Designing a minibinder against a DNA cytosine methyltransferase

The target is a DNA cytosine methyltransferase from Bacillota, or possibly one domain of it. Its binding site centers on an exposed strand, with loops and helical residues nearby.

Target sequence: MEQIRITKEMRYADGKDGKANDLIRPRFFVWENVPGAFSSQNGEDFKAVLEESIRIADHTVSVPRPAGGVWKSAGCILGREFSLAWRVLDAQYWGVAQRRKRIFLVADFGGHTAPKILFEQDRLLGNT

Starting binder, 76 residues: MTAAEVAAEKLREKGFDAELVPLDEDDKKEVALIVEVRLKNGTTYRFIFIYDEDEEADDEEVEQLKLLLEHIKLVQ

Co-folded model of the target and the binder:
Amino acid sequence: MEQIRITKEMRYADGKDGKANDLIRPRFFVWENVPGAFSSQNGEDFKAVLEESIRIADHTVSVPRPAGGVWKSAGCILGREFSLAWRVLDAQYWGVAQRRKRIFLVADFGGHTAPKILFEQDRLLGNT
Amino acid sequence: MTAAEVAAEKLREKGFDAELVPLDEDDKKEVALIVEVRLKNGTTYRFIFIYDEDEEADDEEVEQLKLLLEHIKLVQ
């Protein structure tokens, strides 16, 4: 993923002055794709997104592809000072009866806010 | 049993720390299956899988989820 690699390089450069991790920029990565990405290349495409995102925070982590090659349509991963969330959202274009489902993924390299971002209605109702 | 309850039970049987947490209280209810996995490097990761409250259990999906988490634990 070229966008993830660019993000990693920017964070490396910004972090050279030793500032706290939650102050290193960019703090967030946003990725959008069609739901077929969950099964594309037998699950390897989405695996790469997850794994490369986590490796910005912890370079030793590997994320295996699921058996059967299909990822779950919503989920979160939380690490030390890292969070990642993804979900499928359903959108309709104006004047067209076509339904366009999209995967949205957010990574927060400085904290645990990614689940709150993608599951916004939970934020309004309060999380347990 | 709901899909989330079946998944949590099967993961607990394999020794995973699995917890169910409700997310929405007023409208469509979702349940988060939260699984904590300790990696070999000592870091604890939390995996969260989102279920609808009325989602039917799918034994193949649960087995795939279990295998994924076991693989992460063994590799890391």

All structures and effects on binding here are computed, and none has been tested experimentally.

At the start, the binder's third strand pairs with the target's strand through backbone hydrogen bonds, binder R46 to target L78 and binder I48 to target C76. The binder's second helix covers target P64, while its E55 and E61 form salt bridges with target K72. Each mutant is made from the best design so far, which I call the working design, and compared with it.

If I had to sum up the prediction for L to Q at position 67 in a word, it'd be better. Both side chains, on the binder's second helix, only graze target A67. Elsewhere, binder E25 gains a salt bridge to target R87, binder T43 settles against target R80, and binder Q64 hydrogen bonds to the backbone of target G68. The benefit may therefore be indirect. This mutation is carried forward.

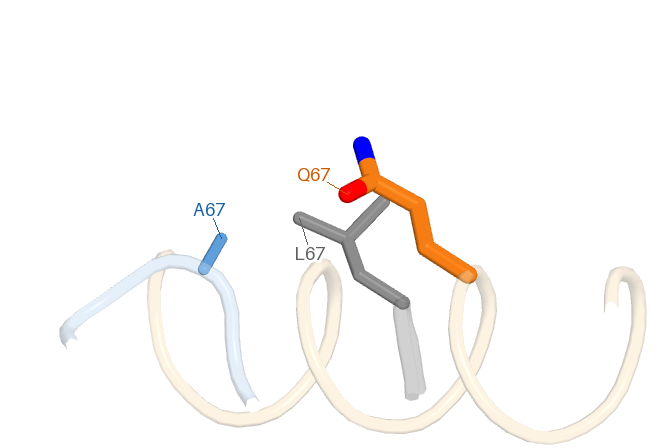
L to Q at position 67 beside target A67, with the old side chain gray, the new one orange and the target blue. Dashes in these pictures mark polar contacts in a single prediction; the text goes by what most predictions agree on, which may be fewer bonds.

If N to D at position 41 is made, the binder is expected to bind worse. This loop asparagine hydrogen bonds to target D58, whereas aspartate only brushes target R80. Repulsion between the two carboxylates is a plausible cause.

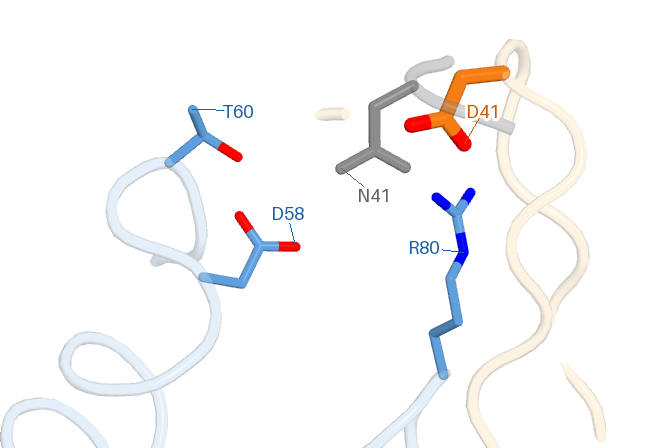
N to D at position 41, with target D58, T60 and R80.

Predicted binding after N to K at position 41 is tentatively reduced. Lysine forms a salt bridge with target D58 and a hydrogen bond to target T60, although binder T43 comes off target R80. The new contacts look favorable and don't explain the drop. N41 stays.

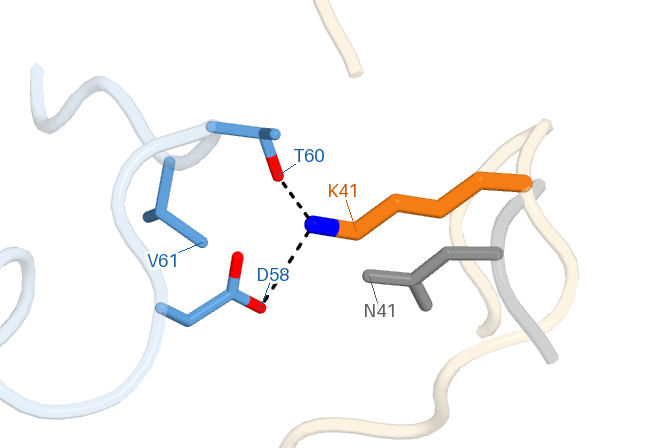
N to K at position 41, with target D58, T60 and V61.

The mutant with L to K at position 39 is predicted to perform worse than the working design. On the binder's second strand, leucine lightly touches target D58 and V61, while lysine makes a salt bridge to D58 and a hydrogen bond to target T60. Contacts with target G68, L78 and R80 disappear elsewhere, which may outweigh those gains.

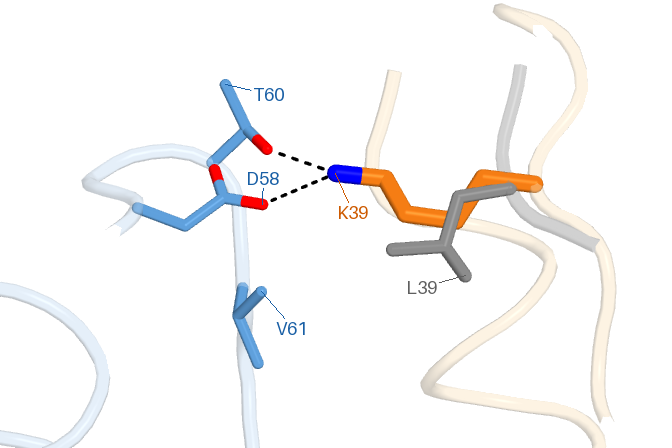
L to K at position 39, with target D58, T60 and V61.

Following Y to H at position 45, the target is expected to be bound far worse than by the working design. This third-strand tyrosine nestles among target I54, V61, I77, L78 and G79 and hydrogen bonds to target D58. The mutant cannot be placed reliably, so I can only infer that a smaller, more polar ring suits this hydrophobic patch poorly.

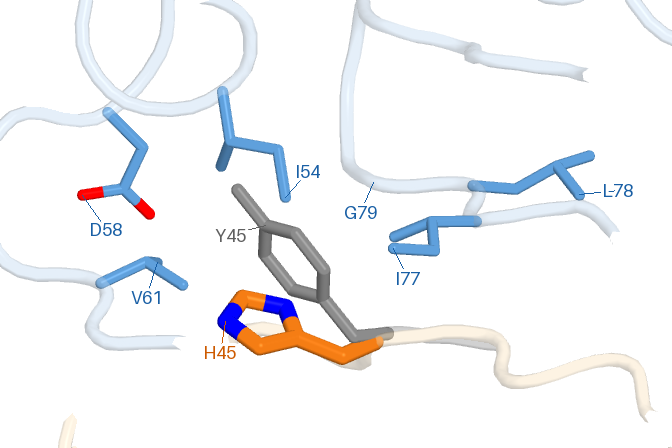
Y to H at position 45, overlaid on the earlier pose, with target I54, D58, V61 and I77.

In a word, the prediction for Q to E at position 76 is worse. The binder's terminal glutamine skims target T60, V61 and S62, but glutamate holds no steady contact, and binder Q64 loses its bond to target G68. The charged side chain may prefer solvent to this loop.

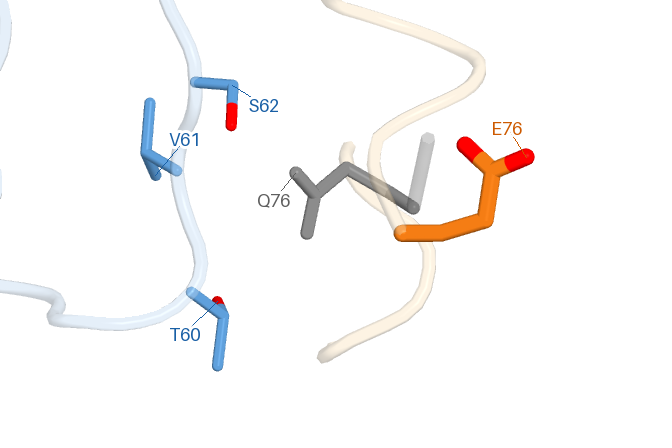
Q to E at position 76, with target T60, V61 and S62.

Make T to S at position 44, and the modeled binding gets worse. Either residue on the third strand makes only glancing contact around target L78 and G79, but interactions with target G68, R80 and R87 are lost elsewhere. Threonine's branched side chain favors strands, so it may help by steadying the binder.

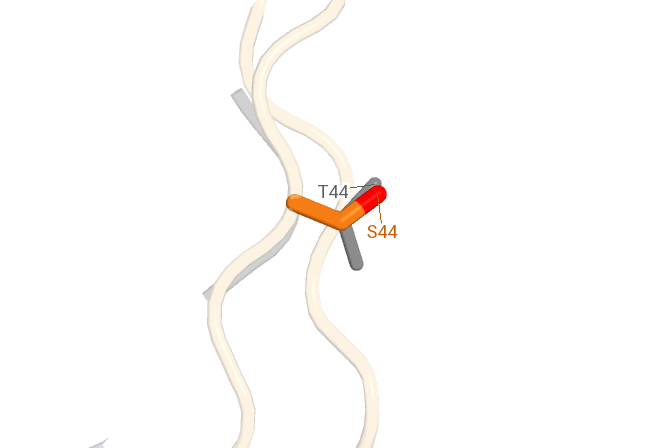
T to S at position 44 of the binder.

Computed binding after I to V at position 48 is reduced, tentatively. Valine keeps the backbone hydrogen bond and packing with target C76 but no longer reaches target L78 or L124. Isoleucine's extra carbon seems to let it span the target's strand and the neighboring helix.

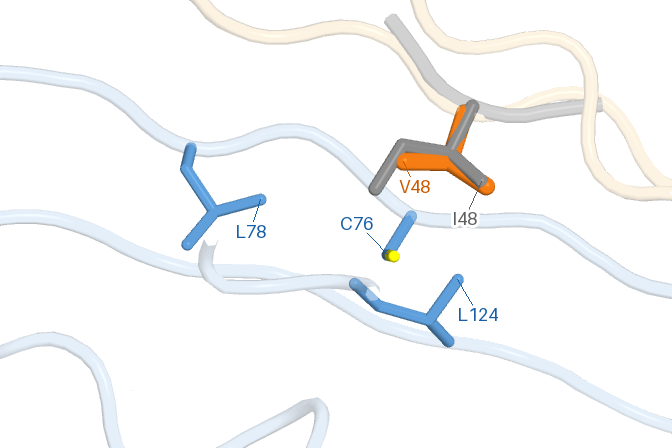
I to V at position 48, with target C76, L78 and L124.

Against the target, the form with F to V at position 47 is predicted to do worse than the working design. The third-strand phenylalanine rests on target I77, while valine scarcely reaches it or target C76. The salt bridge to target R87 passes from binder E25 to E30, and contacts from binder Y45 to target L78 and binder Q64 to target G68 are lost. Reduced hydrophobic coverage is the likely cost.

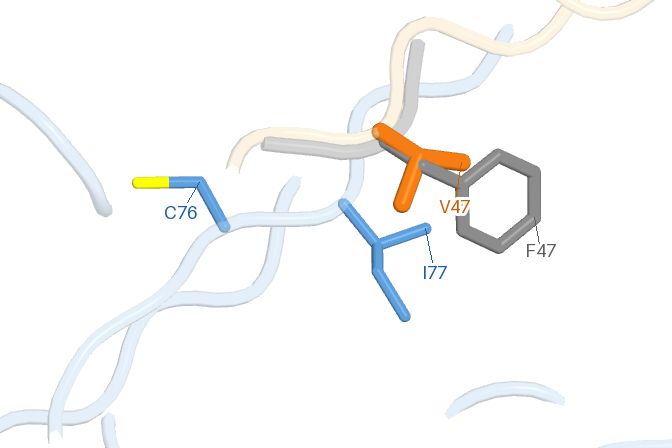
F to V at position 47, with target C76 and I77.

Following L to T at position 23, predicted binding is far worse than the working design's. Leucine, on the binder's first strand, lies against target Q121 and L124. Threonine yields no trustworthy complex, perhaps because it is too short and polar to replace that packing.

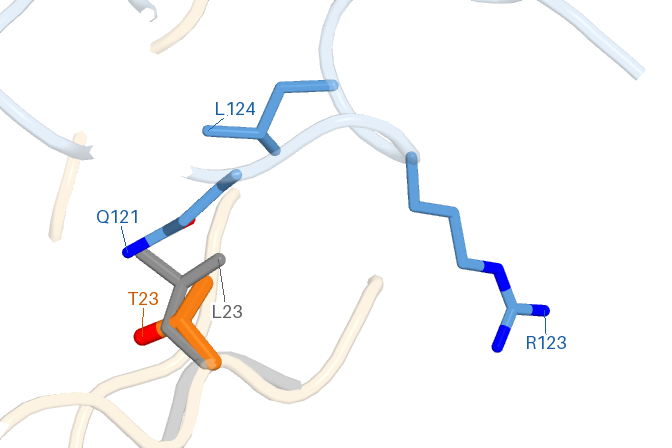
L to T at position 23, with target Q121, R123 and L124.

My one-word summary of the prediction for E to F at position 25 is worse. This first-strand glutamate forms a salt bridge with target R87 and leans on target F119. Phenylalanine exchanges both for contact with target Q121, apparently a poor trade.

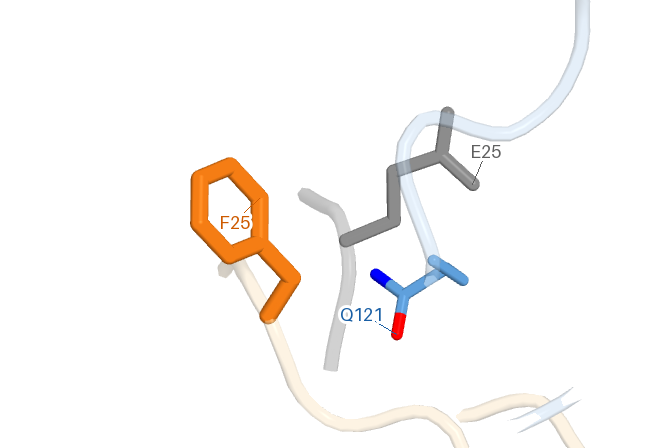
E to F at position 25 near target Q121, with the old binder overlaid on the new pose.

If F to N at position 47 is made, the binder is expected to bind far worse. No dependable bound arrangement emerges. Taken with the valine mutant, this suggests that target I77 wants a large nonpolar partner, and that losing hydrophobicity along with size costs more.

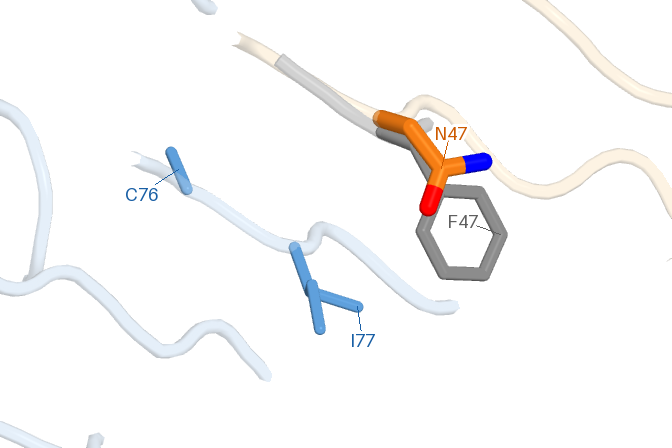
F to N at position 47, with target C76 and I77.

Predicted binding after L to V at position 23 is, tentatively, greatly reduced. As with threonine, the binder has no convincing placement. Valine is nonpolar, so polarity alone cannot explain both results. Leucine's longer reach toward target Q121 and L124 may be what counts.

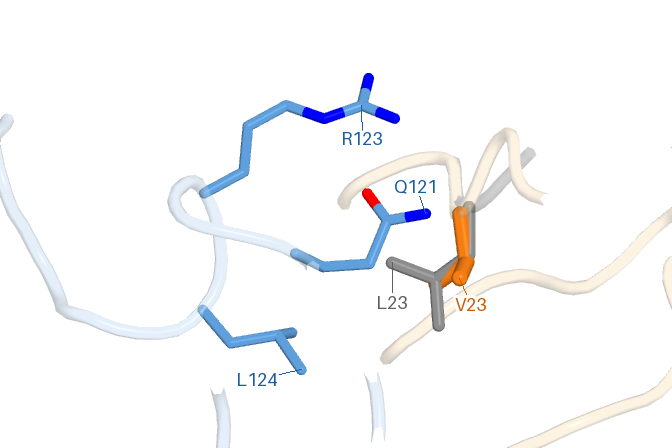
L to V at position 23, overlaid on the earlier pose, with target Q121, R123 and L124.

The mutant with L to F at position 23 is computed to perform far worse than the working design. Its position on the target is again uncertain. Since a larger side chain fares as badly as the smaller ones, I infer that leucine's particular shape matters, whether against target Q121 and L124 or within the binder's fold.

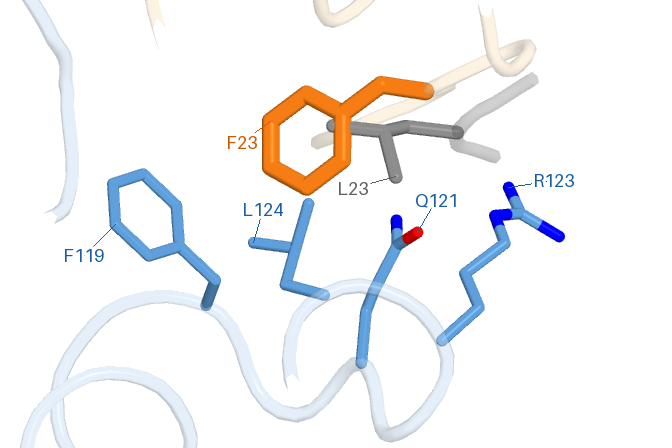
L to F at position 23, with target F119, Q121, R123 and L124.

Following I to F at position 72, the target is predicted to be bound far better than by the working design. On the second helix, isoleucine contacts target P64, while phenylalanine covers target V61 as well. Binder L68 also gains packing against target W71. Binder E25, T43 and Q64 lose contacts with target R87, R80 and A67, respectively, but fuller hydrophobic coverage of the loop seems to more than compensate. F72 joins Q67 in the working design.

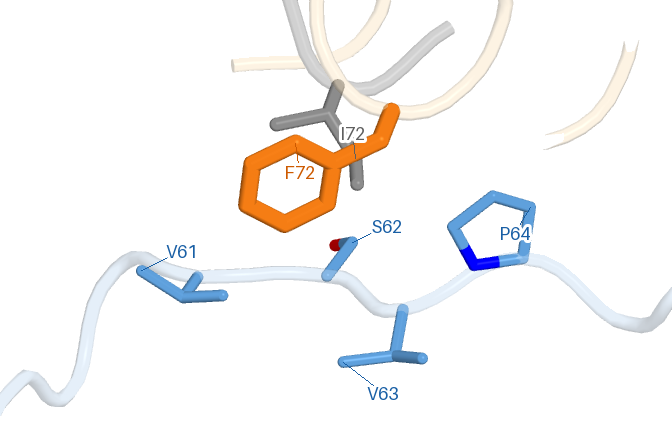
I to F at position 72, with target V61, S62, V63 and P64.

Put briefly, the prediction for Y to N at position 45 is far worse. Tyrosine now contacts target I54, V61, I77, G79 and F82 and still hydrogen bonds to target D58. Asparagine, like histidine, gives no reliable complex. Both can form hydrogen bonds, which suggests that this ability cannot substitute for tyrosine's large ring and reach.

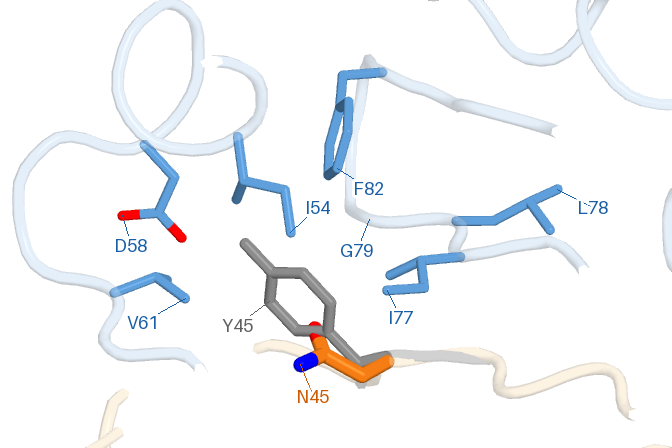
Y to N at position 45, overlaid on the earlier pose, with target I54, D58, V61, I77 and F82.

If Q to N at position 76 is made, the binder is expected to bind about equally well. In the current working design, glutamine sits against target V61 and hydrogen bonds to the backbone of target S62. Asparagine does the same, so either neutral amide seems adequate. Binder F72 also picks up contact with target S62, without evident benefit. Q76 stays.

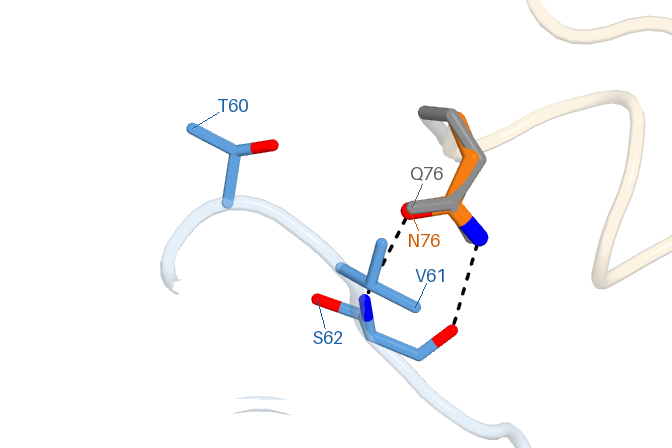
Q to N at position 76, with target T60, V61 and S62.

Modeled binding after H to L at position 71 is essentially unchanged, tentatively. Both side chains press on target P64 from the second helix, so this contact apparently needs no ring. Binder R46 gains a hydrogen bond to the backbone of target L125, but the mutation is not kept.

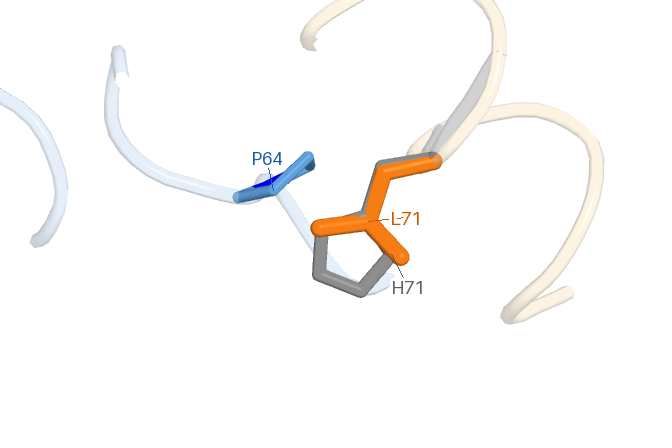
H to L at position 71, with target P64.

The best design overall carries L to Q at position 67 and I to F at position 72. It is predicted to bind far better than the start, and its interface is modeled with confidence.

Final sequence: MTAAEVAAEKLREKGFDAELVPLDEDDKKEVALIVEVRLKNGTTYRFIFIYDEDEEADDEEVEQLKQLLEHFKLVQ

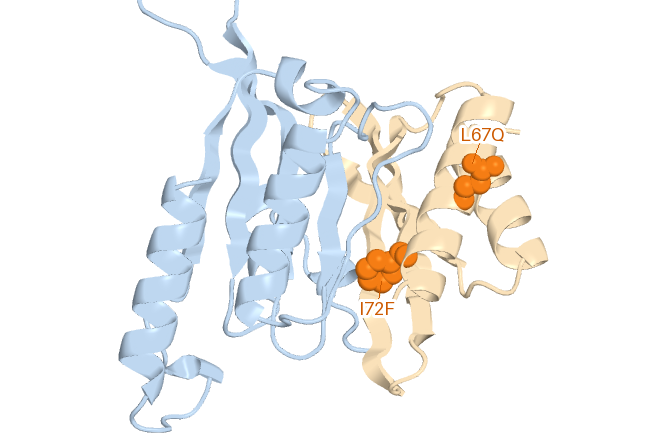
The final complex, with the target pale blue, the binder pale orange and the mutated side chains as orange spheres.

The predictions favor a binder that pairs with the target's strand at A74, C76 and L78 and covers the hydrophobic surfaces around it. On the binder, that means tyrosine at 45, a large nonpolar ring at 47, isoleucine's reach at 48 and leucine's shape at 23. On the second helix they favor phenylalanine at 72, over target V61 and P64, and glutamine over leucine at 67. Position 71 accepts histidine or leucine, and 76 accepts either neutral amide. The salt bridges to target K72 persist, though their importance is untested.

The predictions argue most strongly against smaller polar residues at binder positions 45 and 47 and against replacing L23. They also disfavor serine at 44, phenylalanine at 25 and the charges tried at 39, 41 and 76, even where a new salt bridge to target D58 forms.